User: The target is a PqqD family protein from Runella.
Target sequence: MDISPTQKFKLSSNQVSSSLDNETIILNHDAGVYYGLDEVGTLVWEQLQQNPATVEELTKVIVEEFDIDESTCENDIKALLKELMDEKLVEPVY
Starting nanobody, numbered straight along the chain rather than by an antibody scheme: QVQLVESGGGLVQAGGSLRLSCAASGRTDSIYSMGWFRQAQGKEREFVATIAWNRRLRYYTNSVKGRFTISRDDATNTVYLQMNSLKPEDTAIYYCAASESEDTDGITDDTEYDYWGQGTQVTVSS

Predicted complex (target, then binder):
Amino acid sequence: MDISPTQKFKLSSNQVSSSLDNETIILNHDAGVYYGLDEVGTLVWEQLQQNPATVEELTKVIVEEFDIDESTCENDIKALLKELMDEKLVEPVY
Amino acid sequence: QVQLVESGGGLVQAGGSLRLSCAASGRTDSIYSMGWFRQAQGKEREFVATIAWNRRLRYYTNSVKGRFTISRDDATNTVYLQMNSLKPEDTAIYYCAASESEDTDGITDDTEYDYWGQGTQVTVSS
Repeated sequence: MDISPTQKFKLSSNQVSSSLDNETIILNHDAGVYYGLDEVGTLVWEQLQQNPATVEELTKVIVEEFDIDESTCENDIKALLKELMDEKLVEPVY
Repeated sequence: QVQLVESGGGLVQAGGSLRLSCAASGRTDSIYSMGWFRQAQGKEREFVATIAWNRRLRYYTNSVKGRFTISRDDATNTVYLQMNSLKPEDTAIYYCAASESEDTDGITDDTEYDYWGQGTQVTVSS
């Protein structure tokens, strides 16, 4: 997936989440599946709960909190967003 | 060719905990996702928990909500299932499975998994 630098993403309205011990549990209303996010994924999710954000904005937040190489972090966030969109938990904003 | 070996099953009382392990060996560089399925006697095999190898999102069946945690160790190609607050309904043979598909569309569907372990019995007594 090729993501534009200006593309913002937001949380879908079709989900409920809660955080436990730096991890997030997400329930999709339409699926009999619930999801877990690790510490890094949780921070991404929490940023999106506050405001829609671009990959670059999310990357900056993550690299300030975790000791992760910026290029690696950007790729991880892109992959996570793609997975979340496939599950209809996140959607692009226009 | 990939071989999967489960361990950690056994007998436990309700409310107890077990940790299952699944070690993958062979051509593990082709594996994209791994996870756990279970089959109780007389029932169809069902999805329990799965994870893609390079992804941070974990998938769980509703009935284990908040009780089970899947994790992985990339250095050893091993996936774990931490099972807490066990109930008699969790009694089943637990199978480790692995898939070469890079697409997450089938990550909870047992028909999309290419490799299977022999299974490990988990029995939860009341």
The structures here are computed models, and whether a change helps, hurts or leaves binding alone is also a computed judgment, not a measurement. Take R56K first, in CDR2. What does swapping one positive side chain for another do?

Advisor: It is predicted to bind worse, so Arg56 stays. In the starting model, Arg56 forms salt bridges with the target's Asp38 and Asp76 and lies against Asp38 and Val40. Lys56 keeps the positive charge but makes only marginal contact with Gly36, Asp38 and Glu83. Charge alone is probably not enough here; the side chain also has to reach its partners well.

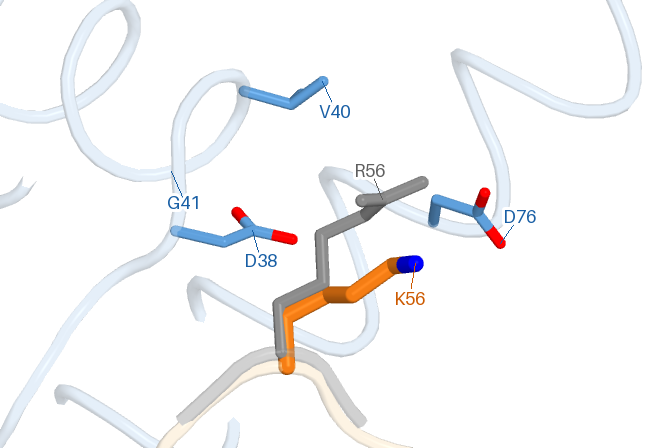
Close-up of R56K, with the old side chain in gray, the new one in orange, and target residues Asp38, Val40, Gly41 and Asp76 in blue. Only one of the repeated predictions is pictured each time, with dashes for its possible hydrogen bonds; the text goes by what most predictions agree on, which may be fewer bonds.

User: What if that change comes with two neighbors, as R56K + R58N + Y59H?

Advisor: This mutant is expected to hurt binding badly, and none of its changes is kept. Before the changes, Arg56 holds the two aspartates, Arg58 pairs backbone to backbone with the target's Gly36, and Tyr59 rests on Val33, Tyr35 and Glu87. Afterwards the model can't place any of the three new residues reliably against the target. Losing Arg56's salt bridges may contribute, but the three changes can't be separated.

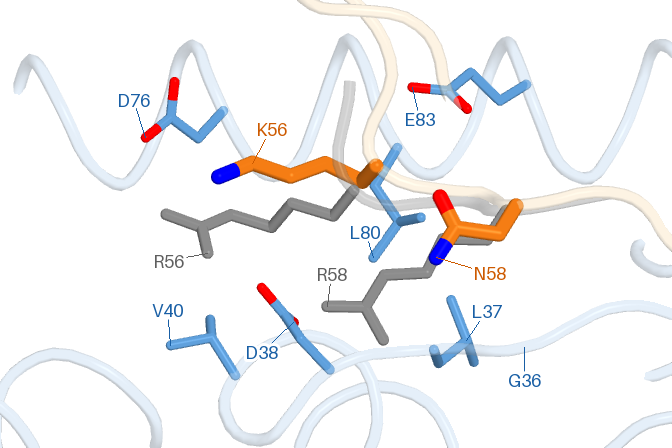
Close-up of R56K + R58N beside target residues Gly36, Leu37, Asp38, Val40, Asp76, Leu80 and Glu83.

User: Try position 58 by itself, then: R58S, a much smaller side chain.

Advisor: Little changes: the mutant is predicted to bind about as well as the best design so far, which remains the starting one. Ser58 keeps the backbone pairing with Gly36, and its side chain adds a hydrogen bond to Gly36's backbone. The likely reason for the tie is that the main contact at this position belongs to the backbone, which the change leaves in place.

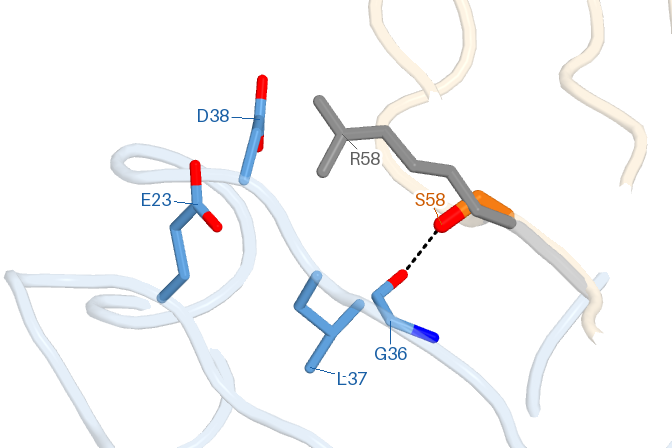
Close-up of R58S with target residues Glu23, Gly36, Leu37 and Asp38.

User: Next is L57N, which puts a polar amide in the middle of CDR2.

Advisor: Binding is predicted to be far worse, so Leu57 stays. Leu57 sits against the target's Tyr35, Leu37, Glu83 and Leu84, a largely greasy pocket. With Asn57, the model no longer settles on a dependable position for this residue. A polar amide is probably a poor substitute for leucine among those nonpolar neighbors.

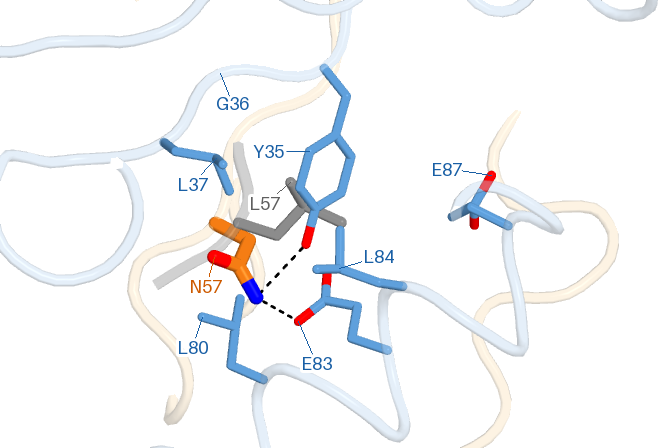
Close-up of L57N with target residues Tyr35, Gly36, Leu37, Leu80, Glu83, Leu84 and Glu87.

User: Consider N54T + R56H, both in CDR2. Asn54 has no steady contact with the target, while Arg56 has its salt bridges.

Advisor: The pair is expected to help, and both changes carry forward. Thr54 now lies against the target's Ala79 and Glu83 and hydrogen-bonds to Glu83, partly through its own backbone. His56 gives up the salt bridges but pairs its backbone with Asp38, adds another hydrogen bond to Asp38, and touches Val40 and Leu80. The new hydrogen bonds to acidic residues plausibly outweigh the lost salt bridges, though the pair can't be split into separate contributions.

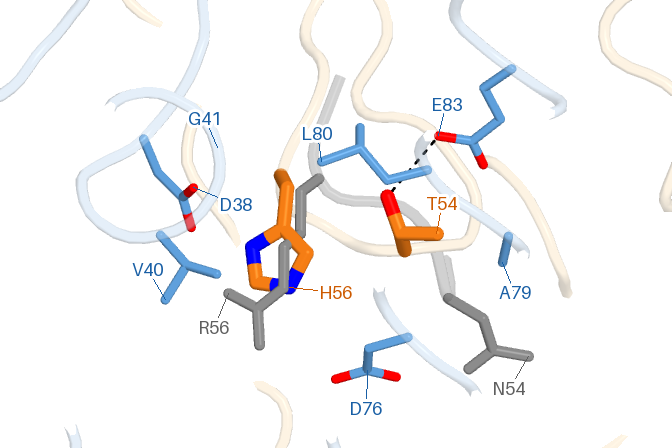
Close-up of N54T + R56H with target residues Asp38, Val40, Gly41, Asp76, Ala79, Leu80 and Glu83.

User: Back to position 57, with an acid this time: L57E.

Advisor: It is predicted to bind far worse, and Leu57 remains. Leucine's contacts with Tyr35, Leu37, Glu83 and Leu84 are replaced by a glutamate that the model can't place with confidence. A negative charge is likely unwelcome here, both among greasy side chains and near the target's own Glu83.

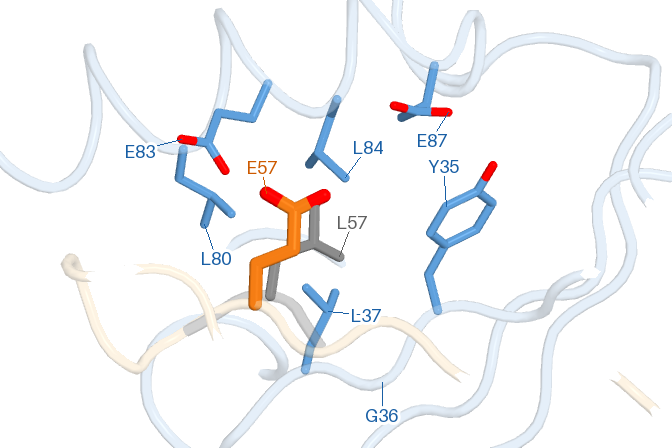
Close-up of L57E with target residues Tyr35, Gly36, Leu37, Leu80, Glu83, Leu84 and Glu87.

User: What about R55G, which removes a whole side chain from CDR2?

Advisor: That mutant is predicted to bind better, and Gly55 joins the best design so far. Position 55 itself explains little, since both Arg55 and Gly55 only graze the target's Asp38. Elsewhere, His56 gains a hydrogen bond to Asp76 and Tyr59 gains one to Glu87, while Asn62 and Lys65 lose some packing. Those new hydrogen bonds may be part of the benefit, but the link is uncertain.

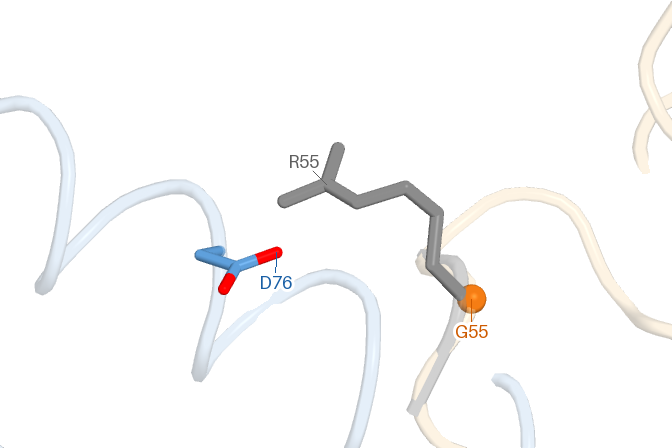
Close-up of R55G with target residue Asp76.

User: Would a greasy side chain do something useful there? That is G55L.

Advisor: It is expected to hurt, so Gly55 stays. Leu55 makes no more of Asp38 than glycine did, and Tyr59 loses its hydrogen bond to Glu87. Asn62 regains its backbone pairing with the target's Gly32, yet the prediction still falls. One plausible reading is that a bulky nonpolar group has no greasy partner at this spot.

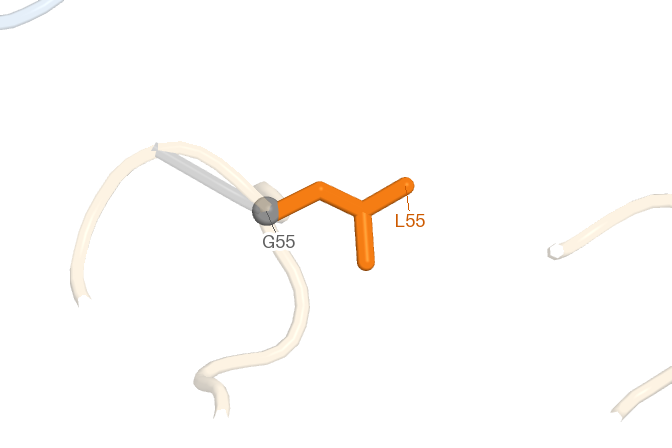
Close-up of G55L, where no target residue is close enough to be drawn.

User: Now Y59H, at the far end of CDR2. Histidine is also aromatic and can also hydrogen-bond.

Advisor: Even so, it is predicted to bind worse, and Tyr59 is kept. The listed contacts look the same: both side chains lie against the target's Tyr35 and Glu87 and hydrogen-bond to Glu87. Asn62 even gains contact with Gly32, although the binder's Asp103 moves close to the target's Asp86, another negative charge. The contacts at position 59 don't explain the drop.

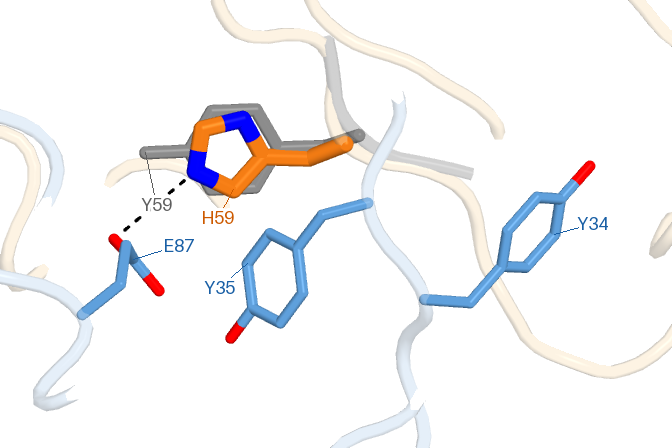
Close-up of Y59H with target residues Tyr34, Tyr35 and Glu87.

User: Then a triple mutant, H56M + L57I + D103H, spanning CDR2 and CDR3.

Advisor: This one is predicted to bind worse, so all three original residues stay. Met56 keeps the backbone pairing with Asp38 but loses histidine's other hydrogen bonds to Asp38 and Asp76. Ile57 still touches Tyr35, Leu37 and Glu83, but no longer Leu84. His103, like Asp103, hardly meets Asp86. Nearby, Trp53 and Thr54 lose their backbone hydrogen bonds to Glu83. Methionine can't replace histidine's polar contacts with the aspartates, a likely factor, though the mutant doesn't isolate it.

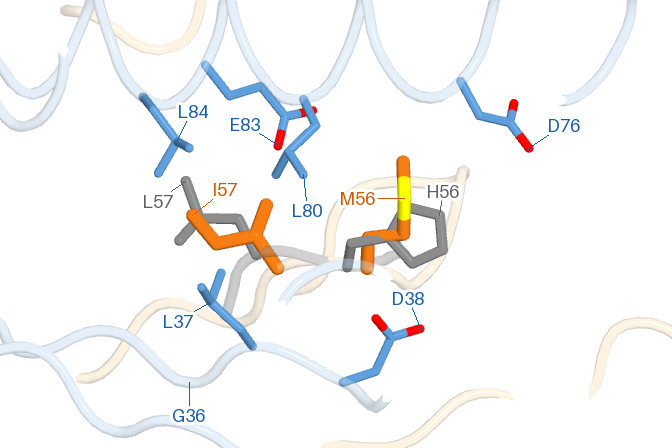
Close-up of H56M + L57I with target residues Gly36, Leu37, Asp38, Asp76, Leu80, Glu83 and Leu84.

User: And T54D + Y59K + E102F? It adds an acid, a base and an aromatic.

Advisor: The combination is expected to hurt, and none of it is carried forward. Two of the new residues look good on paper: Lys59 forms a salt bridge with the target's Glu87, and Phe102 lies against Lys82. Asp54, however, loses threonine's packing and hydrogen bonds and places its negative charge close to Glu83. That repulsion may outweigh the gains, but the three effects remain entangled.

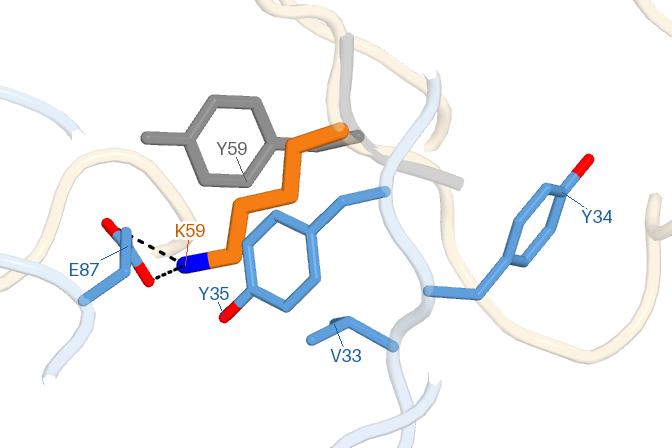
Close-up of Y59K with target residues Val33, Tyr34, Tyr35 and Glu87.

User: Take position 59 alone again, with Y59N.

Advisor: It is predicted to bind worse, so Tyr59 remains. Asn59 still touches the target's Tyr35 but loses both the packing and the hydrogen bond that tyrosine had with Glu87. Thr104 gains a backbone hydrogen bond to Asp86, without rescuing the prediction. The smaller, polar side chain probably covers this patch less well.

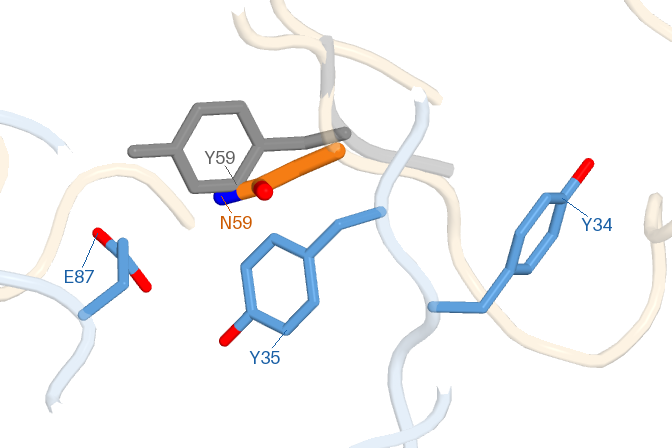
Close-up of Y59N with target residues Tyr34, Tyr35 and Glu87.

User: Position 58 still has its arginine. What does R58M do?

Advisor: Binding is predicted to improve, and Met58 is carried forward. The backbone pairing with Gly36 survives, as do the contacts with Gly36 and Asp38, and methionine adds packing against the target's Leu37. Giving that leucine a nonpolar neighbor is a reasonable explanation.

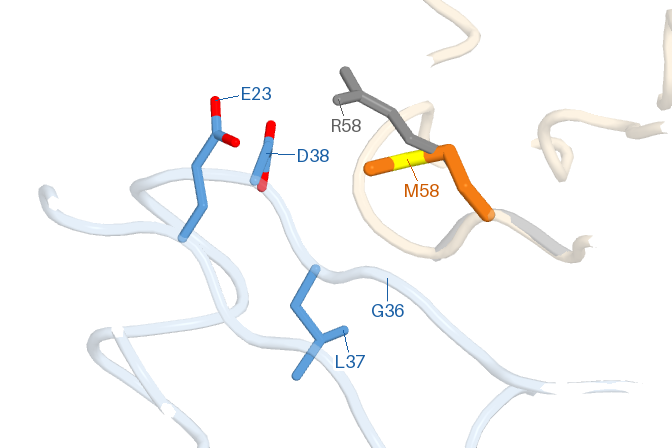
Close-up of R58M with target residues Glu23, Gly36, Leu37 and Asp38.

User: Next, S33A + W53K + Y59L, one change in CDR1 and two in CDR2.

Advisor: The triple mutant is predicted to bind better, and all three changes enter the best design so far. The contacts don't readily show why. Position 33 has no steady target contact before or after. Lys53 keeps tryptophan's backbone hydrogen bond to Glu83 but loses its packing on Ala79. Leu59 still rests on Tyr35 but gives up Glu87. Lysine's positive charge may suit the acidic surroundings of Glu83, but no salt bridge appears, and none of the three can be credited alone.

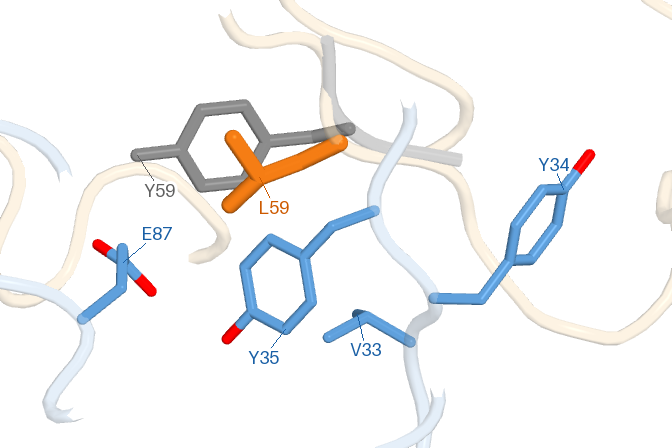
Close-up of Y59L with target residues Val33, Tyr34, Tyr35 and Glu87.

User: How about G55S + L57R + D103E? Arg57 could reach for an acid.

Advisor: It does reach one, yet the mutant is predicted to bind far worse, and nothing is kept. Arg57 forms a salt bridge with the target's Glu83 and touches Tyr35, Leu37 and Leu80, but leucine's contact with Leu84 is gone. Ser55 and Glu103 have no steady contact, and Lys53 loses its backbone hydrogen bond to Glu83. A charged side chain probably fits this greasy pocket poorly even with a salt bridge, though the other two changes may share the blame.

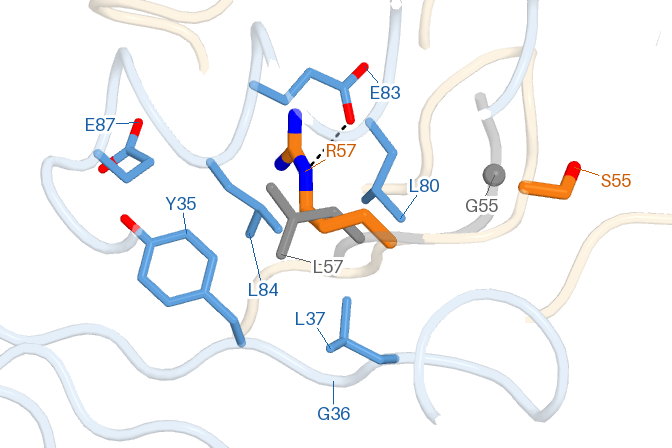
Close-up of G55S + L57R with target residues Tyr35, Gly36, Leu37, Leu80, Glu83, Leu84 and Glu87.

User: Then K53N + H56Y + I107E, with the last change in CDR3.

Advisor: Expect weaker binding from this mutant, according to the predictions; Lys53, His56 and Ile107 stay. Asn53 preserves the backbone hydrogen bond to Glu83. Tyr56 keeps its backbone pairing with Asp38 and a hydrogen bond to Asp76, but loses histidine's additional one to Asp38. Glu107 sits near the target's Glu87, so two negative charges face each other. That repulsion is a likely contributor, not a proven cause.

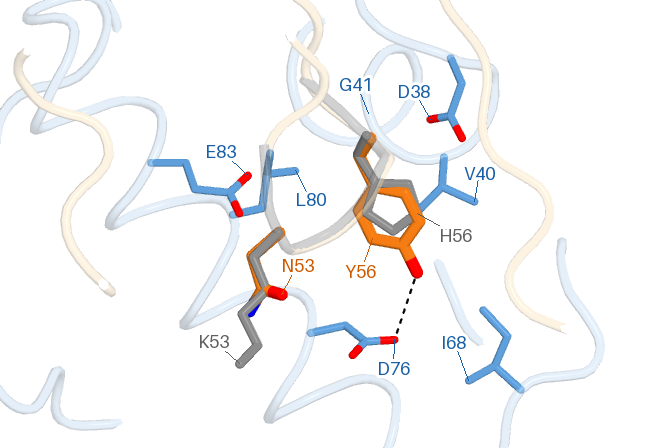
Close-up of K53N + H56Y with target residues Asp38, Val40, Gly41, Ile68, Asp76, Leu80 and Glu83.

User: Does it matter which positive residue sits at 53? Try K53R.

Advisor: Apparently not: predicted binding is about the same, and Lys53 stays. Arg53 makes the same backbone hydrogen bond to Glu83, and Thr104 gains a hydrogen bond to Asp86 with no clear benefit. Both the charge and the backbone contact are preserved, which probably accounts for the tie.

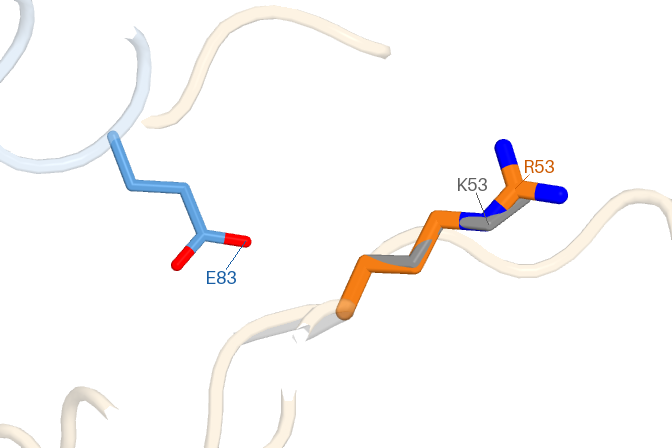
Close-up of K53R with target residue Glu83.

User: And I107L, one greasy residue for another in CDR3?

Advisor: No real difference is predicted, so Ile107 remains. Isoleucine only grazes the target's Glu87, and Leu107 has no steady contact at all. With so little contact to lose, a near-neutral result is unsurprising.

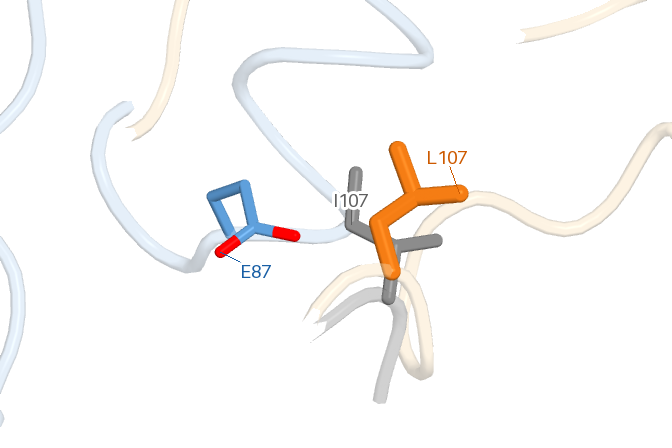
Close-up of I107L with target residue Glu87.

User: What about two aromatics together, L59F + T104Y?

Advisor: The pair is predicted to bind about equally well, and neither change is adopted. Phe59 keeps the contact with Tyr35 and adds Glu87. Tyr104 trades threonine's hydrogen bonds to Asp86 and Glu87 for a hydrogen bond and packing at Glu83. These gains and losses may roughly cancel, though the pair could also hide opposite effects.

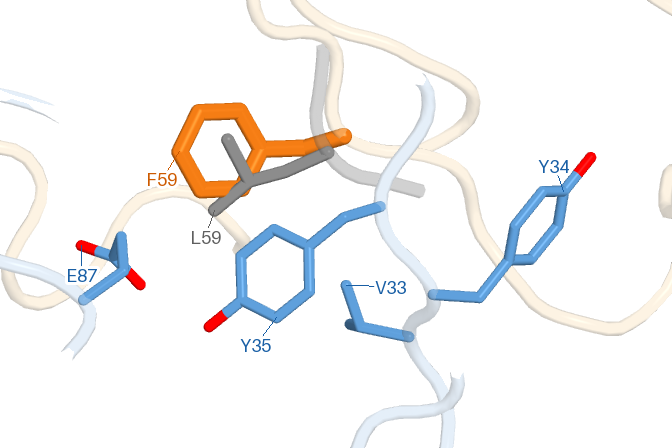
Close-up of L59F with target residues Val33, Tyr34, Tyr35 and Glu87.

User: Which design comes out best overall, and how does it compare with the start?

Advisor: The best is the one reached with S33A + W53K + Y59L. It also carries N54T, R56H, R55G and R58M, and is predicted to bind far better than the starting nanobody.
Final sequence: QVQLVESGGGLVQAGGSLRLSCAASGRTDSIYAMGWFRQAQGKEREFVATIAKTGHLMLYTNSVKGRFTISRDDATNTVYLQMNSLKPEDTAIYYCAASESEDTDGITDDTEYDYWGQGTQVTVSS

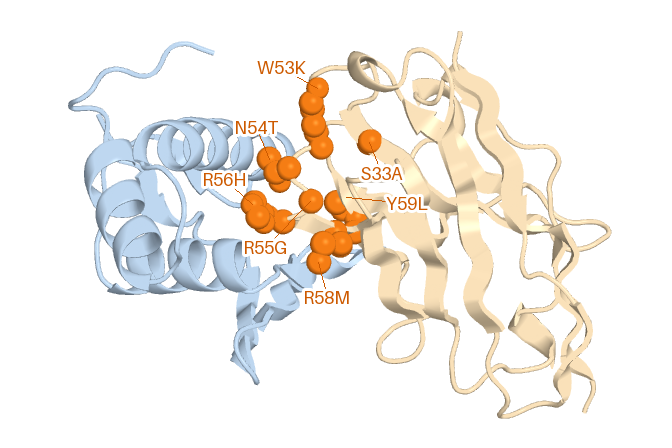
The whole final complex, with the target in pale blue, the binder in pale orange, and the side chains that differ from the start as orange spheres.

User: So what does this target want from a binder?

Advisor: The predictions favor a CDR2 that runs along the target's strand from Gly32 to Asp38, held by backbone pairing from binder residues 56, 58, 60 and 62. Within that frame, the side chains have distinct jobs.

Position 57 needs leucine for the greasy pocket around Tyr35, Leu37 and Leu84. Asparagine and glutamate are each predicted to be far worse there, and arginine fares no better in a combination. At 58, methionine is favored beside Leu37, while serine merely matches arginine.

Position 56 faces Asp38 and Asp76. Histidine, which can hydrogen-bond to both, belongs to the best design; lysine loses to arginine, and the mutants carrying methionine or tyrosine are worse, though not by those changes alone. Threonine at 54 suits Glu83, again judged only alongside another change. Glycine is favored at 55 over arginine and leucine.

Position 59 is less settled. Histidine and asparagine each lose to tyrosine, whereas leucine appears in a better combination and phenylalanine in a neutral one, so a sizeable nonpolar side chain over Tyr35 looks reasonable. At 53, lysine and arginine are interchangeable.

The main thing to avoid is extra negative charge. The target's face is rich in acids, including Asp38, Asp76, Glu83, Asp86 and Glu87, and the mutants that place a new acid near Glu83 or Glu87 are all predicted to be worse. The other is polar or charged groups at 57: even a salt bridge doesn't appear to make up for the lost leucine.